# Edits to a minibinder against a SpoIIAA-like protein

The target is a SpoIIAA-like protein from Flavobacteriaceae.

Target sequence: MNIIDSPVNSKIIATYTISIGKIYIFDCYVVAEYNEGLHLSFDDYEDVINIIDMHFANRKFGYIANRVNSYSFLLTDAHKYHKALPNLHVYAVVYYSTLARQNVDLENRFFQFNRESFSELSSAIEWVKMAMSKIKETQC

Starting minibinder: NPKLRLFKYPDPLVVEIGKGDEARAYAEAKQEEFQETLENKGYDVDIEIEEDDDGQIVLIITER

In silico complex, binder last:
């Protein structure tokens, strides 16, 4: 399910259309929906990192990769994401096929984030909101 | 080092905020904050607030 078709569509604070897809800003988390067929490297995320810095600065935030489209990224870039996103508290991935789930399981070997995978967007949102609510002084 | 381009494509960047007085107030409050954040990162931008034909409040971010 796309985020705009979800019950939380009315809670979107800002929407960005960038070269690799769409970024949806919420009070304490972001949802990323990237375009079909991309092969991404860390450099392709520069706009995403800047958008996160604009809205969250040095505050903790949750990140949801809503993979309604199929794309790949360079797994050996994982250390660059850790350095660029020190305030990423929880990382949810929503998959829509068995093959996509297997790919997410492989990705988890490269990341050090608190990262979980979900078959439903609503489950990912609930998990992120619950994890963020446990942080003192969060805006969620 | 040369200044990095903020948004590779499209240019300008259009940020959808919402409709009505609350959306406009949010956009007005964030305009200066976003300007400062991007300038501190080394970007040289203009940020304008516009309303489209449907009453949608948007920020137009253009790299100078």
């Amino acid at each position: 399910m796309n985020i705009i078709d979800s019950p939380v569509n009315s809670k979107i604070i800002a929407t960005y259309t960038i070269s690799i897809g769409k970024i949806y800003i919420f009070d304490c988390y972001v949802v990323a929906e990237y375009n079909e067929g991309l092969h991404l490297s860390f450099d392709d995320y520069e706009d995403v990192i800047n958008i996160i810095d604009m809205h969250f600065a040095n505050r903790k935030f949750g990140y949801i990769a809503n993979r309604v489209n199929s794309y790949s990224f360079l797994l050996t870039d994982a250390h660059k994401y850790h350095k660029a996103l020190p305030n990423l508290h929880v990382y949810a991935v929503v998959y829509y096929s068995t093959l996509a789930r297997q790919n997410v399981d492989l990705e988890n070997r490269f990341f050090q984030f608190n990262r979980e995978s979900f078959s439903e967007l609503s489950s990912a949102i609930e998990w992120v909101k619950m994890a963020m609510s446990k942080i003192k002084e969060t805006q969620c | 080092n040369p200044k990095l381009r903020l948004f590779k494509y499209p240019d300008p960047l259009v940020v959808e905020i919402g409709k009505g007085d609350e959306a406009r107030a949010y956009a007005e409050a964030k305009q200066e904050e976003f300007q400062e954040t991007l300038e501190n990162k080394g970007y040289d931008v203009d940020i304008e607030i516009e309303e489209d034909d449907d009453g949608q409040i948007v920020l137009i971010i253009t790299e100078r």

All structures and binding effects described here are computed predictions, not experimental measurements.

## L4M, V14I and K41I

The variant combining L4M, V14I and K41I ranks worse than the starting design, which remains the reference. In binder helix 1, K41 forms a salt bridge with target D53 and a hydrogen bond to target N50. Isoleucine can make neither, and binder Y43 also loses its hydrogen bonds to target E46 and N50. Binder positions 4 and 14 have little or no contact, so K41I is the likeliest cause, although it is not isolated here.

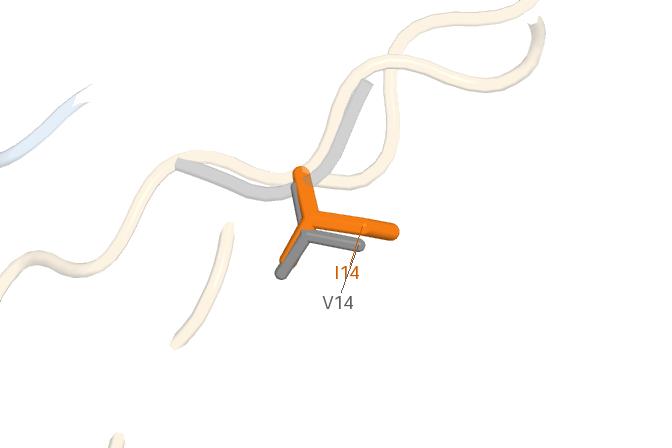
V14I, with the old side chain gray and the new one orange; target residues, blue in close-ups, are too distant to appear. Here and below, any dashes link polar atoms that lie close in one sampled model; the text counts only contacts that most of the models share.

## F34Y

F34Y underperforms in silico by a wide margin. Binder F34, in helix 1, rests against target M54 and H55, whereas the tyrosine variant cannot be placed reliably on the target. The added hydroxyl may be costly to bury in this patch.

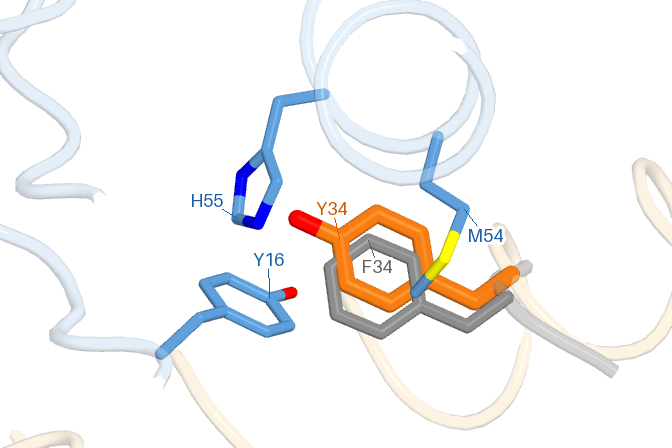
F34Y with target Y16, M54 and H55.

## V14A

V14A leaves the ranking essentially unchanged and is not kept. The valine, in binder strand 1, only grazes target T15 and T17, and alanine still brushes the former. This side chain appears to contribute little.

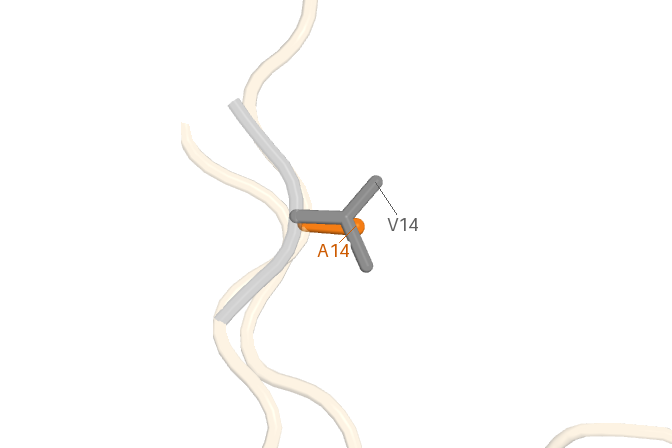
V14A, with no target residue near enough to draw.

## K8W

With K8W, the design ranks far worse. The binder's loop lysine donates a hydrogen bond to the backbone of target D43, while the variant has no dependable binding geometry. A bulky indole may fit poorly where a flexible, charged side chain lies.

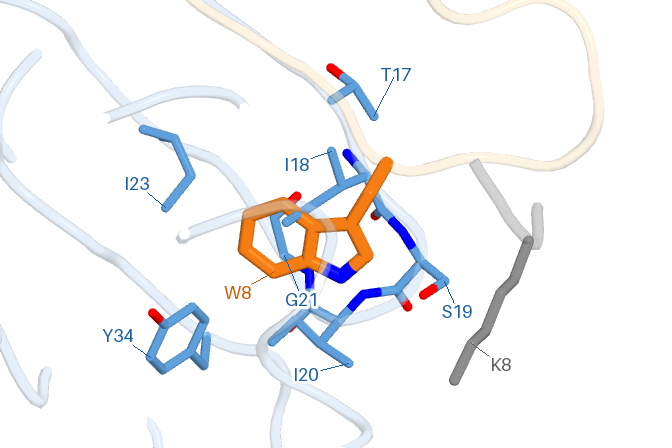
K8W laid onto the reference pose, with target residues including T17, I18, S19 and Y34.

## D11K

D11K outperforms the starting design in silico and becomes the reference. Neither residue at this binder loop position touches the target steadily. Elsewhere, binder L6 and K8 gain backbone hydrogen bonds to target N50 and D47, while binder T37 separates from target M54 and binder K41 from target N50. These mixed changes do not explain the gain, though a positive charge may suit the acidic surface around target E46 and D47.

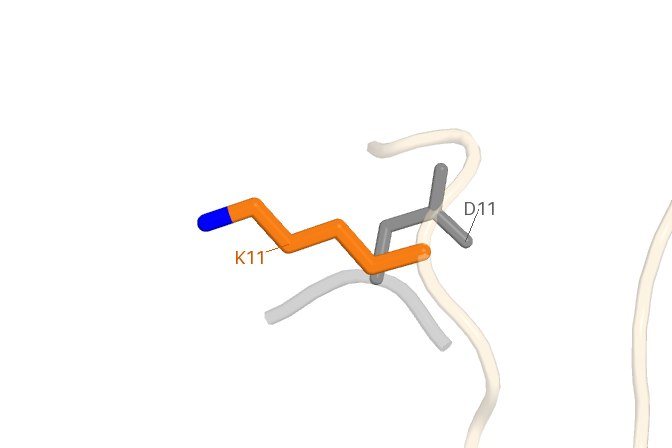
D11K, with no target residue in drawing range.

## F7L

F7L ranks worse than the new reference. The binder's loop phenylalanine lies against target D47 and I51, but leucine retains only a glancing contact with the aspartate. The smaller side chain probably covers too little of the target helix.

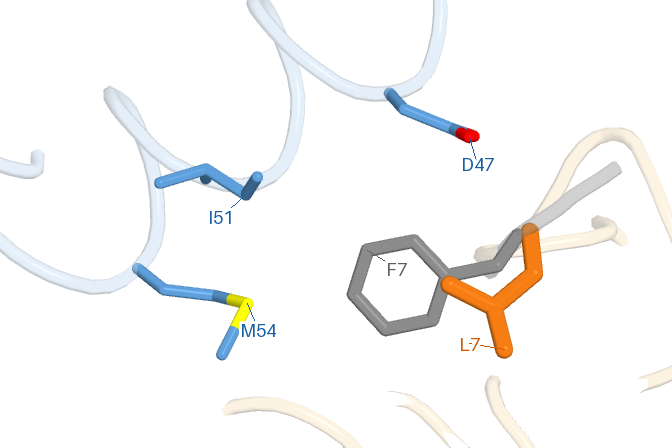
F7L with target D47, I51 and M54.

## Y26Q

Y26Q underperforms heavily in silico. In binder helix 1, the tyrosine leans on target I13, and with glutamine the arrangement of the complex becomes uncertain. A flexible amide is presumably a poor substitute for a ring against this hydrophobic residue.

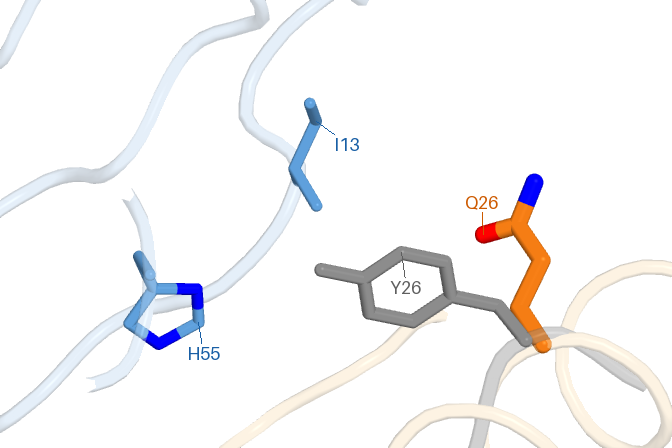
Y26Q laid onto the reference pose, with target I13 and H55.

## L13F

The L13F variant ranks far worse. In binder strand 1, leucine contacts target Y16, and phenylalanine additionally reaches target I18, D47 and I51. However, binder F7 loses its contact with target I51. The ring may crowd its neighbours, so a wider reach need not mean a better fit.

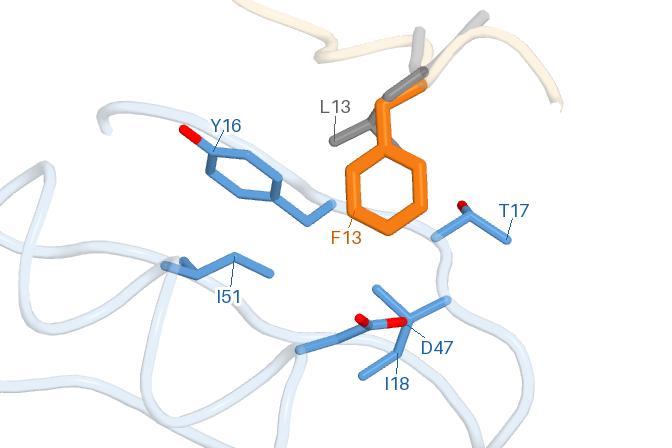
L13F with target Y16, T17, I18, D47 and I51.

## V15A

V15A ranks far better and is carried forward. Alanine in binder strand 1 preserves the contact that valine makes with target Y16. In helix 1, binder T37 now meets target D53 and M54, and binder L38 meets target N50. Binder L6 and F7 let go of target N50 and D47, respectively. The smaller side chain plausibly lets the binder's helix settle closer to the target.

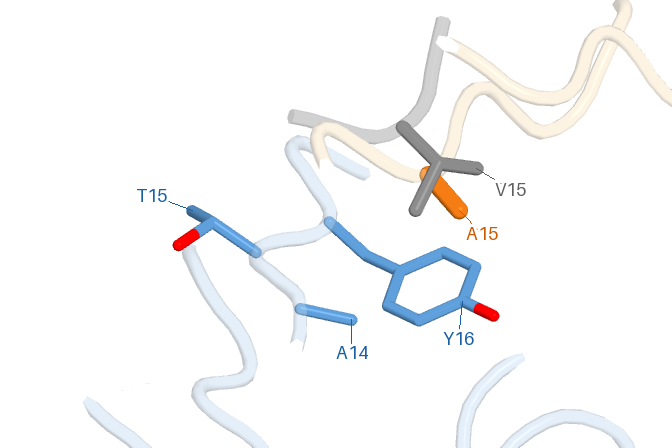
V15A with target A14, T15 and Y16.

## E63N

E63N ranks about level with the reference and is not adopted on its own. Neither glutamate nor asparagine at this site in binder strand 3 makes a lasting contact with the target.

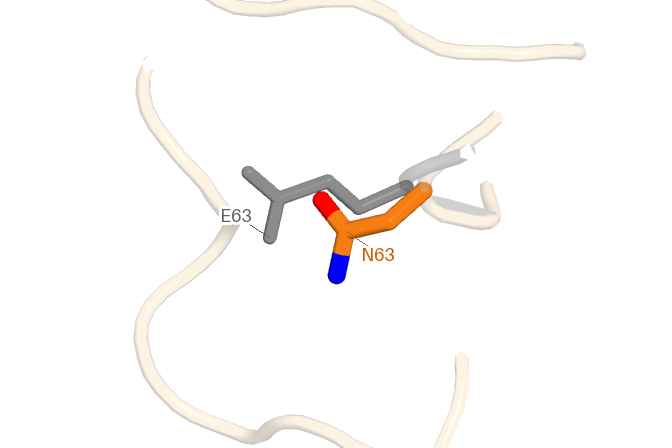
E63N, with no target residue close enough to show.

## Y9L, I17L and E63N

Together, Y9L, I17L and E63N outperform the reference in silico, and all three are kept. Binder loop residue 9 gives up a contact with target S19 and a hydrogen bond to target D44, and now only skims target N50. In strand 1, binder L17 sits against target A14, which isoleucine only brushes. Binder P10 gains contacts with target E46 and D47, as does binder Y26 with target H55. E63N is neutral alone and still makes no contact, which points to the other two edits without separating them.

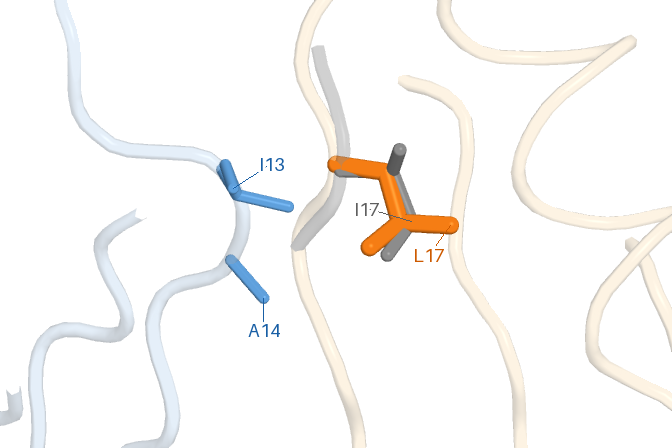
I17L with target I13 and A14.

## K11F

K11F makes no appreciable difference to the ranking, so lysine stays. In the current reference, this binder loop residue lies against target I18, whereas phenylalanine meets target S19. A positive charge here seems dispensable in this design.

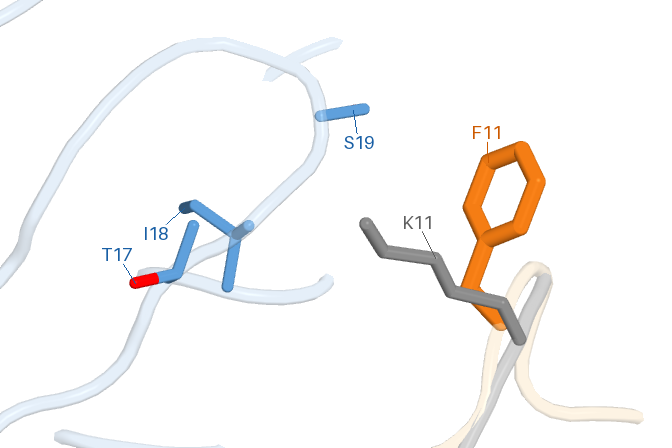
K11F with target T17, I18 and S19.

## L13M, E33R and K41F

The combination of L13M, E33R and K41F ranks far worse. Binder M13 preserves leucine's contacts with target D47 and I51, and binder residue 33, in helix 1, loses only a faint touch on target M54. Binder F41 still meets target D53 but forms neither the salt bridge nor the hydrogen bond to target N50. Binder P10 and Y26 also lose their newly gained packing. The missing lysine is a plausible cause, but the other edits may contribute.

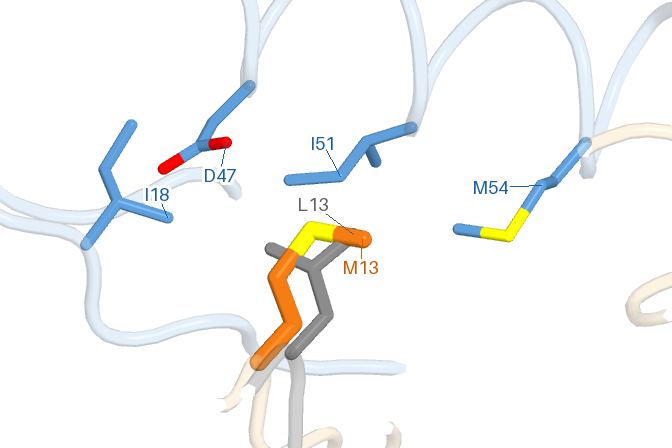
L13M with target I18, D47, I51 and M54.

## K41I

K41I alone underperforms severely in silico. Isoleucine removes the binder amine that pairs with target D53 and N50, and no credible placement on the target emerges. This isolated edit supports the inference that losing the lysine harms both earlier combinations that replace it.

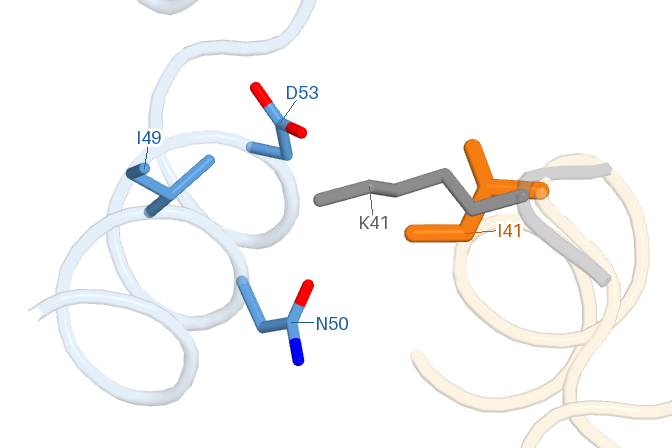
K41I with target I49, N50 and D53.

## E16F

E16F ranks on a par with the reference and is not retained. This residue in binder strand 1 bonds to target T15 backbone to backbone, an interaction that survives the change of side chain. Binder K30 comes near the like-charged target R59, with no evident net penalty.

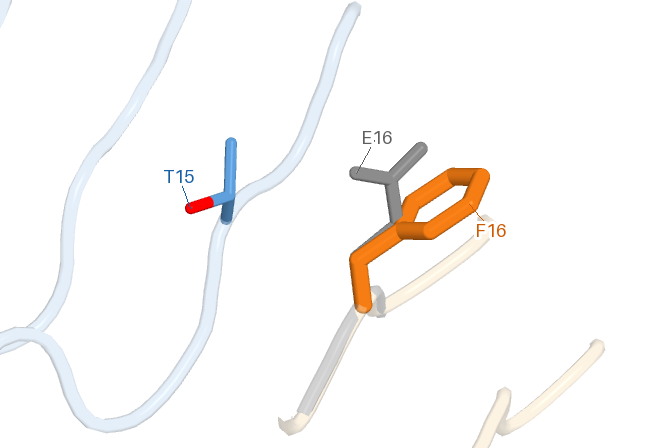
E16F with target T15.

## K8N

With K8N, the ranking holds about steady and the reference stands. In this design, lysine and asparagine in the binder loop both make only marginal contact with target E46, so there is apparently little to lose.

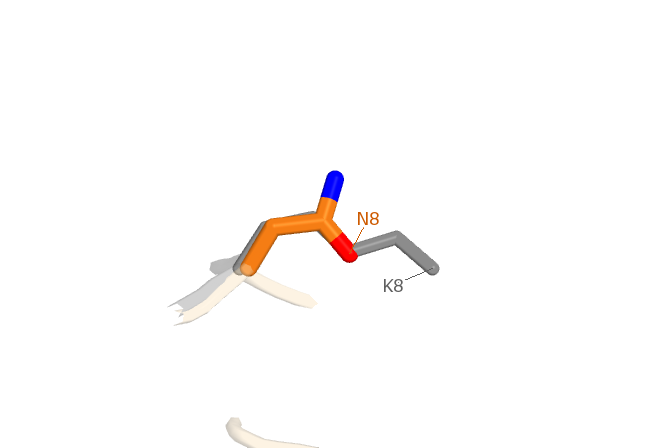
K8N, with no target residue near enough to appear.

## A15V, E16Y and L17I

The variant carrying A15V, E16Y and L17I ranks worse and is set aside. Along binder strand 1, V15 still contacts target Y16, and the new tyrosine keeps the backbone bond to target T15, but binder I17 only grazes target I13 and A14. Binder L13 loses its packing against target I51, and binder Y26 against target H55. The result is consistent with the earlier preference for alanine over valine, although no edit is isolated.

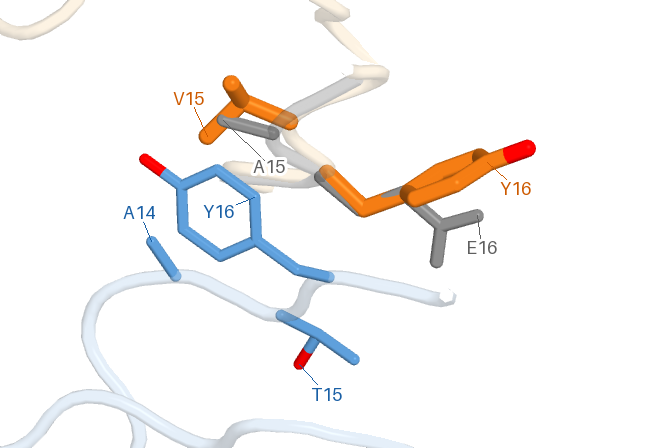
E16Y and A15V with target A14, T15 and Y16.

## The final design and what the target wants

The best design carries Y9L, D11K, V15A, I17L and E63N. It ranks far better than the start, and its interface is predicted with confidence.

Final sequence: NPKLRLFKLPKPLVAELGKGDEARAYAEAKQEEFQETLENKGYDVDIEIEEDDDGQIVLIITNR

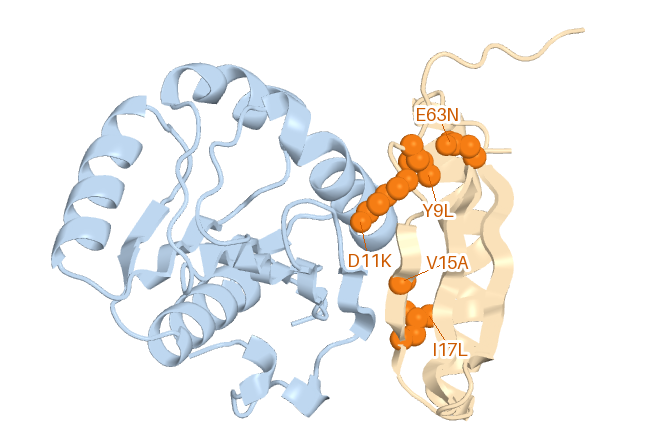
The final complex, with the target pale blue, the binder pale orange and side chains that differ from the start as orange spheres.

The predictions favor a binder that pairs one strand with the target backbone at T15 and lays a helix against target N50, D53, M54 and H55. On the binder strand, fit appears to matter more than bulk. Alanine is favored over valine at position 15, facing target Y16, and leucine over phenylalanine at 13. Leucine at 17 has support only from combined edits.

On the binder helix, the predictions favor aromatic Y26 against target I13 and H55, phenylalanine at 34 against target M54 and H55, and lysine at 41 to pair with target D53 and N50. Binder P10, T37, L38, Y43 and I61 add contacts along the target helix, but alternatives to them are untested.

Binder positions 11, 14, 16 and 63 tolerate some change, and position 8 accepts asparagine once its contact is marginal. The binder substitutions to avoid, on these predictions, are hydrophobic residues at 41, tyrosine at 34, glutamine at 26, extra bulk at 13 or 15 and, at least while that loop engages the target, leucine at 7 or tryptophan at 8.